# Designing an antibody against a DUF6894 protein

The target is a DUF6894 domain-containing protein from Hyphomicrobiales: MKRYYFDLYNGDGLVSDENGQLFESPEQARAEAIRILHDIARDEMPDRDLVKITLKMRDTGGTQVLEASLTLNAAWTA

The starting antibody Fv, numbered sequentially along each chain: VH: EVQLVESGGGLVKPGGSLKLSCTASGFPPIVLKESWVRQTPEKRLEWVAFIKPYFNDIYYPDTVKGRFTISRDNAENTLYLQMSSLKSEDTAIYYCARKFASRIVYWGLGTTLTVSS VL: DIQMTQSPSSLSASLGGRVTITCKASQDVYLYVAWYQHKPGKGPRLLIHYADELSPGIPSRFSGSGSGRDYSFSISNLEPEDVATYYCLQKRGHRSFGAGTKLELK

Nothing here is measured; all structures and outcomes are computational predictions.

## Candidate 1

Problem: Would swapping the starting design, our first reference, for the heavy-chain Y54F and K99N variant improve binding?

Solution: No, the predicted move is lateral. Heavy-chain F54 keeps target L8, N10 and V15 and adds Y9 and I53, while heavy-chain N99 loses the salt bridges to target D43 and E44. The pose shifts, and gains may offset losses.

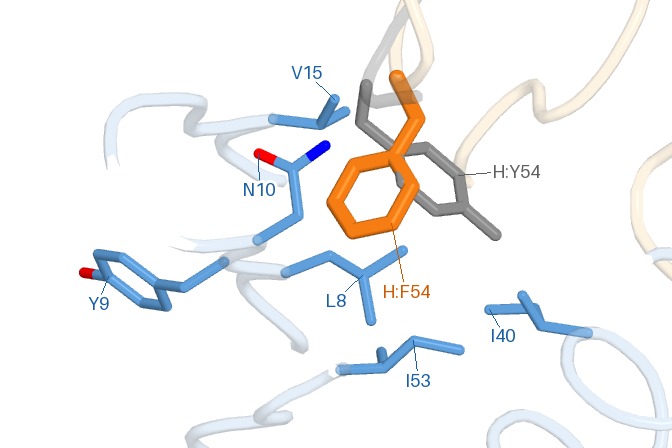
Heavy-chain Y54F (old side chain gray, new orange) with target L8, Y9, N10, V15 and I53 (blue). Here and below, any dashes link polar atoms that lie close in one sampled model; the discussion ignores those that don't recur across predictions.

## Candidate 2

Problem: Suppose we introduce heavy-chain Y54I. Is that an upgrade?

Solution: Yes, a large predicted upgrade, and the new reference. Isoleucine preserves tyrosine's contacts, including the backbone hydrogen bond to target N10, and adds target Y9, G13 and L14. A branched aliphatic side chain apparently fits these strands better.

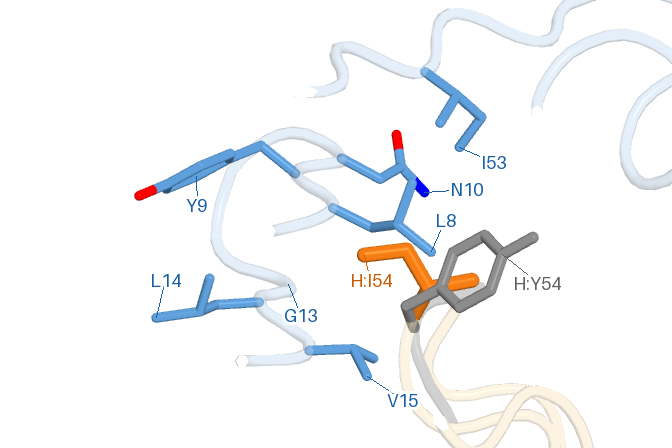
Heavy-chain Y54I with target L8, Y9, N10, G13, L14 and V15.

## Candidate 3

Problem: Where does the heavy-chain I30D and A101V variant stand?

Solution: Behind the reference in predicted binding. Heavy-chain D30 leaves hydrophobic target F6 and V15 and sits near target D17, which probably repels it. Heavy-chain V101 gains target L8 but loses a backbone hydrogen bond to target R35, so either change could contribute.

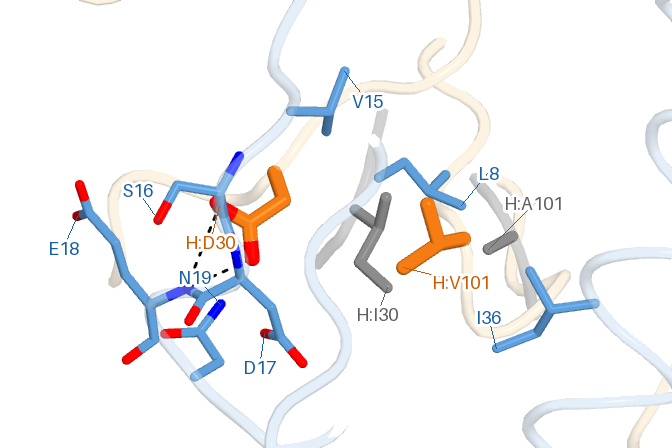
Heavy-chain I30D and A101V with target L8, V15, D17 and I36.

## Candidate 4

Problem: Could you say whether heavy-chain F55I with K99R is favourable?

Solution: It is predicted to be very unfavourable. Heavy-chain F55 nestles against target I40, V51 and I53, which isoleucine no longer reaches. Heavy-chain R99 adds salt bridges to target D39 and E44, suggesting that charge pairing cannot replace the ring's packing.

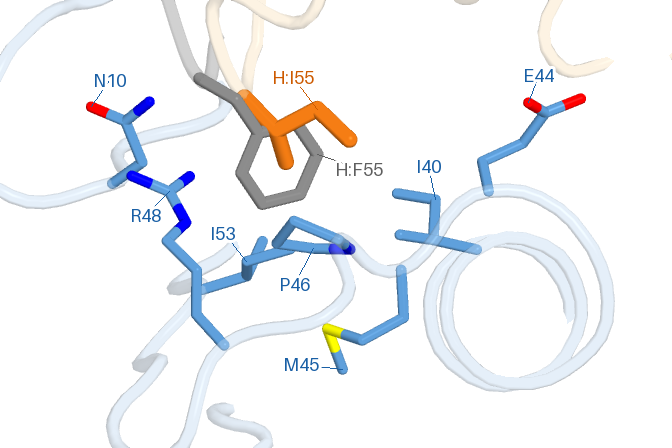
Heavy-chain F55I with target I40, P46, R48 and I53.

## Candidate 5

Problem: Would heavy-chain F55H with light-chain Y50Q improve on the reference?

Solution: No, a major setback is predicted. The more polar histidine also loses target I40, V51 and I53, plausibly because it suits that hydrophobic pocket poorly. Light-chain Q50 still touches target R42 but drops a hydrogen bond to target D43.

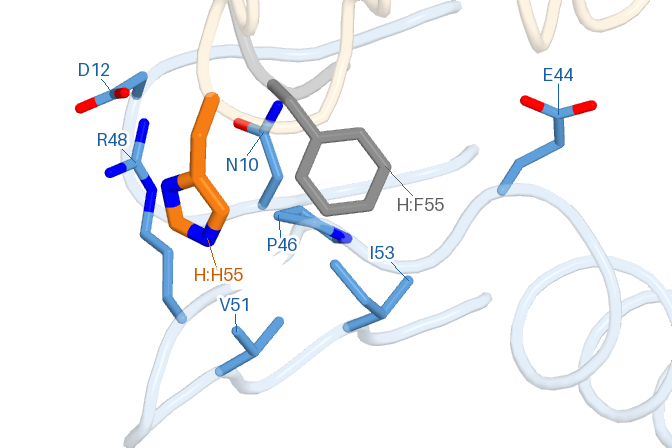
Heavy-chain F55H with target P46, R48, V51 and I53.

## Candidate 6

Problem: Suppose we combine heavy-chain P29S and light-chain R92L. Is that an upgrade?

Solution: Yes, predicted binding improves, and both changes carry forward. Heavy-chain S29 only grazes target D17 and N19, and light-chain L92 loses target P46, which explains little. The benefit may be indirect: target E44 gains a salt bridge from heavy-chain K33 and a hydrogen bond from heavy-chain K52.

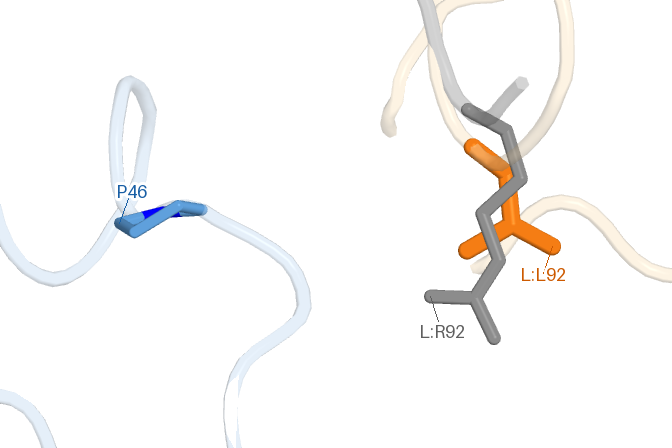
Light-chain R92L with target P46.

## Candidate 7

Problem: Where do heavy-chain L32R and P53G leave the design?

Solution: Far behind the reference, as modelled. Heavy-chain R32 pairs with target D43 and E44, but heavy-chain K33 and K52 lose their salt bridges to E44. Arginine may compete with these lysines while bringing charge against hydrophobic target I40, and glycine may loosen its loop.

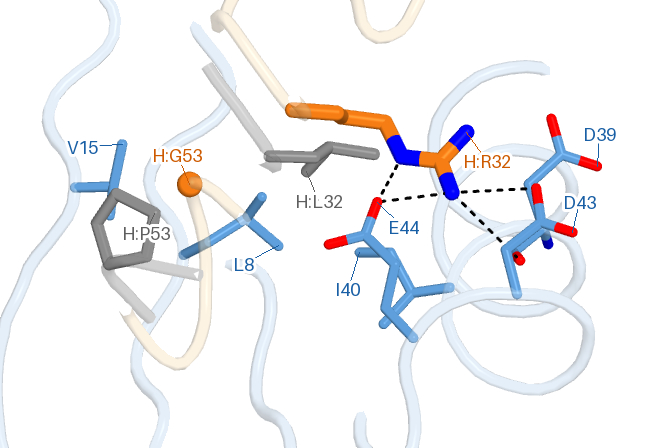
Heavy-chain L32R and P53G with target V15, D39, I40, D43 and E44.

## Candidate 8

Problem: Are heavy-chain N56A and A101K favourable together?

Solution: No, the prediction is strongly unfavourable. Heavy-chain position 56 stays peripheral, while heavy-chain K101 keeps alanine's contacts and adds target F6, a hydrogen bond to Q21 and a salt bridge with E32. These contacts do not explain the decline.

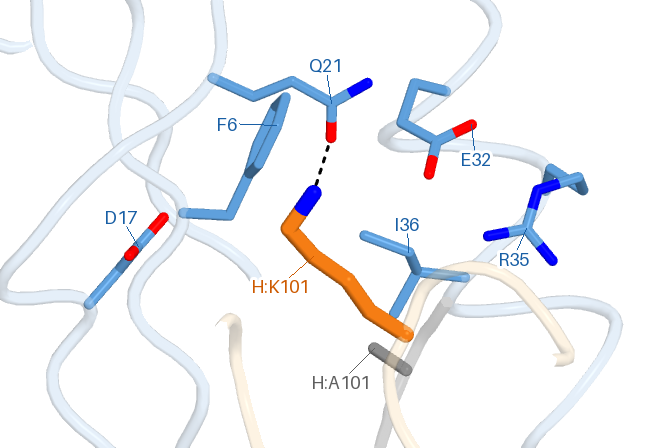
Heavy-chain A101K with target F6, Q21, E32, R35 and I36.

## Candidate 9

Problem: Would switching to heavy-chain I54V and F55Y improve binding?

Solution: No, a setback is expected. The smaller valine loses target L8, Y9 and V15, among others. Tyrosine hydrogen-bonds to the backbone of target K52 but leaves I40, E44 and M45. Poorer packing at either position could be responsible.

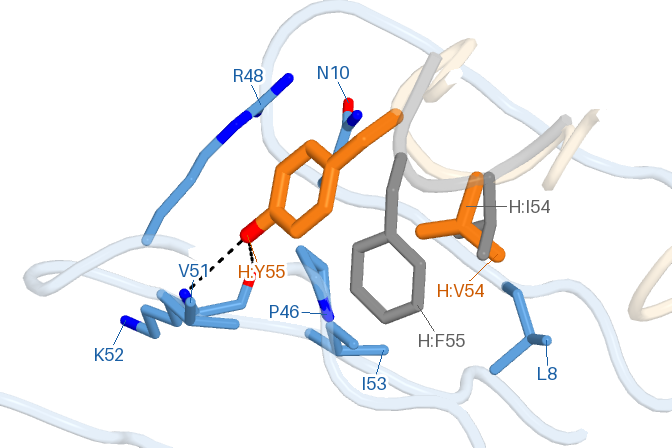
Heavy-chain I54V and F55Y with target L8, N10, V51, K52 and I53.

## Candidate 10

Problem: Suppose someone swaps in heavy-chain D57I. Is that an upgrade?

Solution: No, the prediction is more of a wash, so the reference stays. Isoleucine rests against target P46, which aspartate only brushes, while heavy-chain K33 loses its salt bridge to target E44.

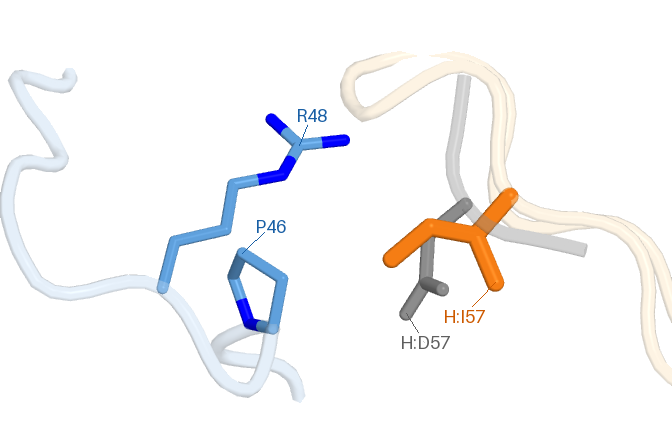
Heavy-chain D57I with target P46 and R48.

## Candidate 11

Problem: Where does heavy-chain I54L with I104R stand?

Solution: Ahead in predicted binding, making it the reference. Leucine holds target L8, Y9, N10 and V15 while releasing G13 and L14, and heavy-chain P53 settles against target V15. Heavy-chain position 104 makes no lasting contact before or after. Neither change can be credited alone.

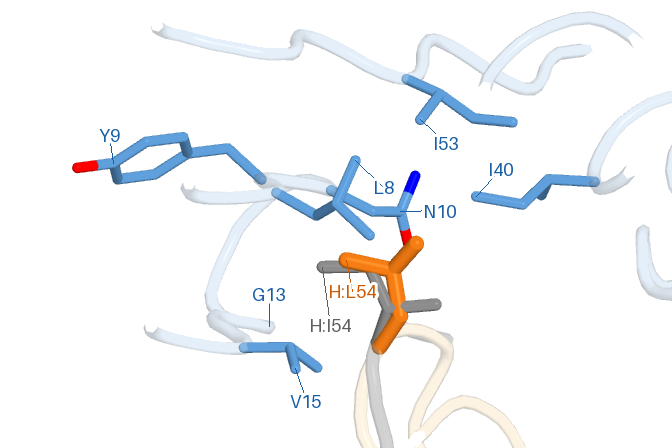
Heavy-chain I54L with target L8, Y9, N10 and V15.

## Candidate 12

Problem: Could you say whether heavy-chain R103L with light-chain Y50E is favourable?

Solution: It is computed to be highly unfavourable. Leucine gives up the salt bridge to target D39 and the packing against R35. Glutamate pairs with target R42 but lies near acidic D43. Both changes may spoil the charge match along this helix.

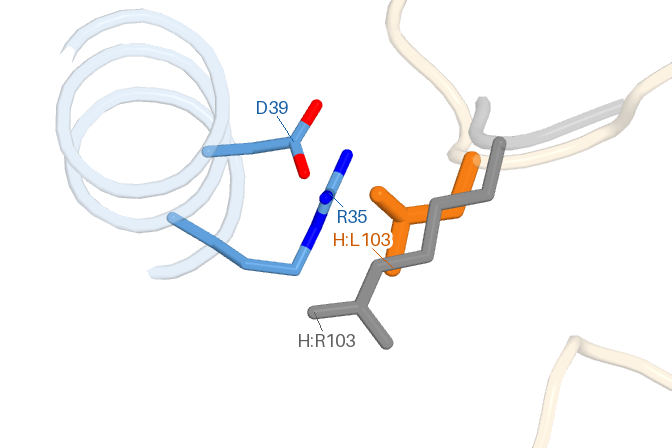
Heavy-chain R103L with target R35 and D39.

## Candidate 13

Problem: Would heavy-chain I30S and K52S improve on the reference?

Solution: No, predicted binding falls sharply. Heavy-chain S30 loses target F6 and L8, and heavy-chain S52 loses every link to target E44. Serine seems too small to replace either the hydrophobic bulk or the charged reach.

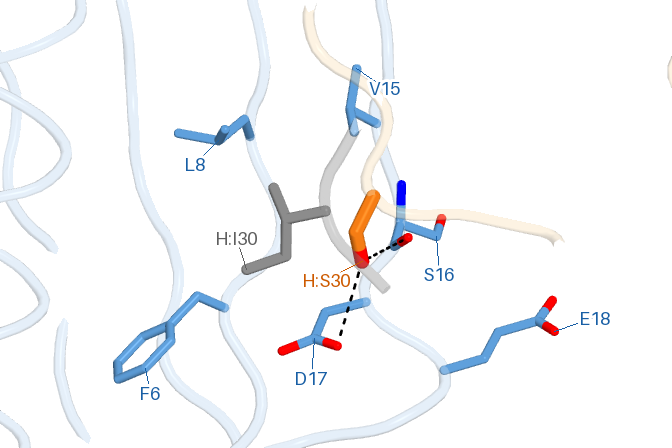
Heavy-chain I30S with target F6, L8, V15 and D17.

## Candidate 14

Problem: Suppose we pair heavy-chain I30D with D57G. Is that an upgrade?

Solution: No, a steep predicted downgrade. Aspartate leaves target F6 and L8 and again faces like-charged D17, while glycine loses a faint touch on target P46. New hydrogen bonds from heavy-chain S29 to target E18 apparently cannot compensate.

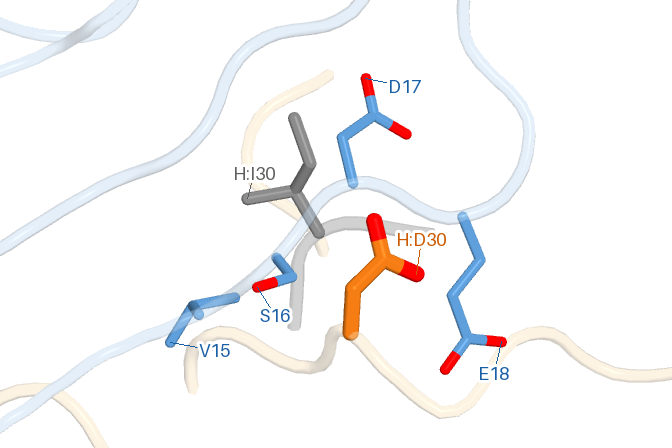
Heavy-chain I30D with target V15, S16, D17 and E18, the old binder overlaid on the new pose.

## Candidate 15

Problem: Where does the heavy-chain F55W and D57S variant stand?

Solution: Far behind the reference, by prediction. Tryptophan keeps target V51 and I53 but loses I40 and the backbone hydrogen bond to R48; serine makes no stable contact. Heavy-chain I30 and P53 also lose packing, so the larger ring may displace its neighbours.

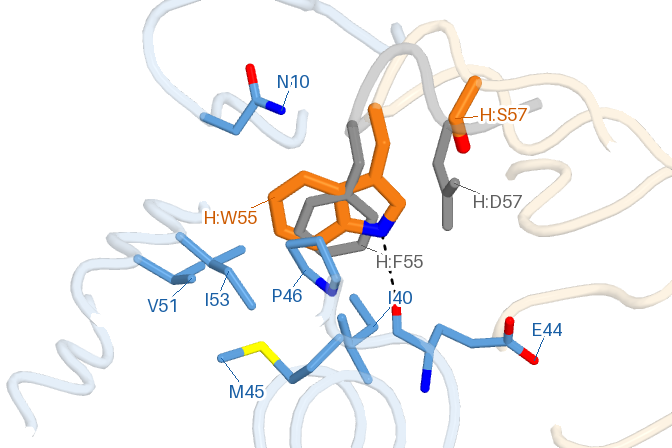
Heavy-chain F55W and D57S with target I40, P46, V51 and I53.

## Candidate 16

Problem: Is heavy-chain R103I a favourable change?

Solution: No, it is predicted to be unfavourable. Isoleucine still touches target R35 and D39 but cannot form the salt bridge with D39. That pairing appears worth arginine's proximity to positive target R35, consistent with candidate 12.

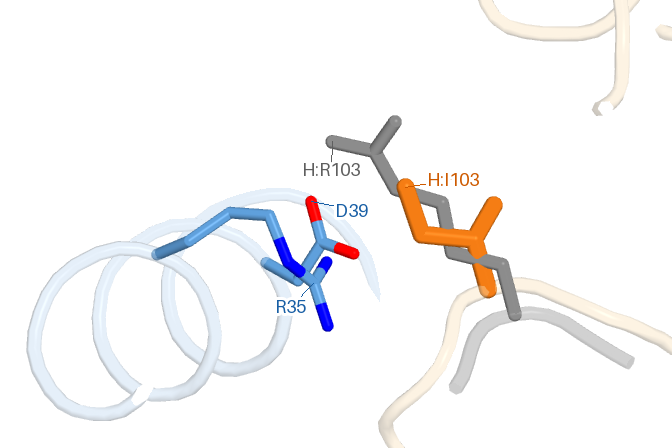
Heavy-chain R103I with target R35 and D39.

## Candidate 17

Problem: Would adopting heavy-chain F27R and L54A improve binding?

Solution: No, this is a predicted setback. Heavy-chain R27 trades a backbone hydrogen bond to target N19 for a salt bridge with E18. Alanine keeps target L8 but loses Y9 and V15, probably being too short to cover the strands.

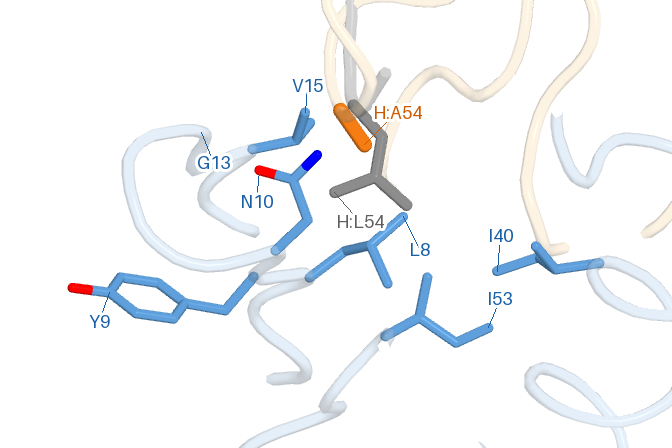
Heavy-chain L54A with target L8, Y9, N10 and V15.

## What this target wants

Candidate 11 is the best design overall, with predicted binding far better than the start. It carries heavy-chain P29S, Y54L and I104R and light-chain R92L.

Its sequence: VH: EVQLVESGGGLVKPGGSLKLSCTASGFPSIVLKESWVRQTPEKRLEWVAFIKPLFNDIYYPDTVKGRFTISRDNAENTLYLQMSSLKSEDTAIYYCARKFASRRVYWGLGTTLTVSS VL: DIQMTQSPSSLSASLGGRVTITCKASQDVYLYVAWYQHKPGKGPRLLIHYADELSPGIPSRFSGSGSGRDYSFSISNLEPEDVATYYCLQKLGHRSFGAGTKLELK

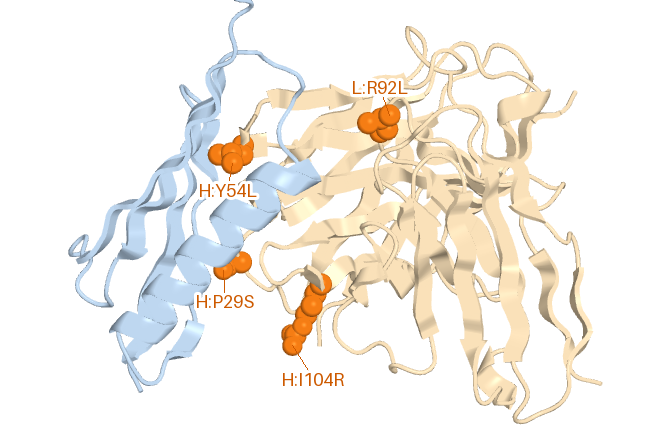
The final complex, target pale blue and binder pale orange, with side chains that differ from the start as orange spheres.

The predictions favor closely fitted hydrophobic side chains. Heavy-chain position 54 does best with leucine or isoleucine against target L8, Y9 and V15, and Y54I is the only gain isolated to one change. Heavy-chain position 55 favors phenylalanine against target I40, V51 and I53, and heavy-chain position 30 favors isoleucine against target F6 and L8.

Around these, the favored design matches the helix's charges: heavy-chain R103 with target D39, heavy-chain K52 and K99 with target E44, and light-chain E53 with target R42. Extra salt bridges bring no reliable predicted gain.

On the heavy chain, the predictions argue against small polar residues at 30, valine or alanine at 54, isoleucine, histidine, tyrosine or tryptophan at 55, positive charges at 32 or 101, and aliphatic replacements at 103. Except at 103, these warnings rest on paired changes, so each position's share remains uncertain.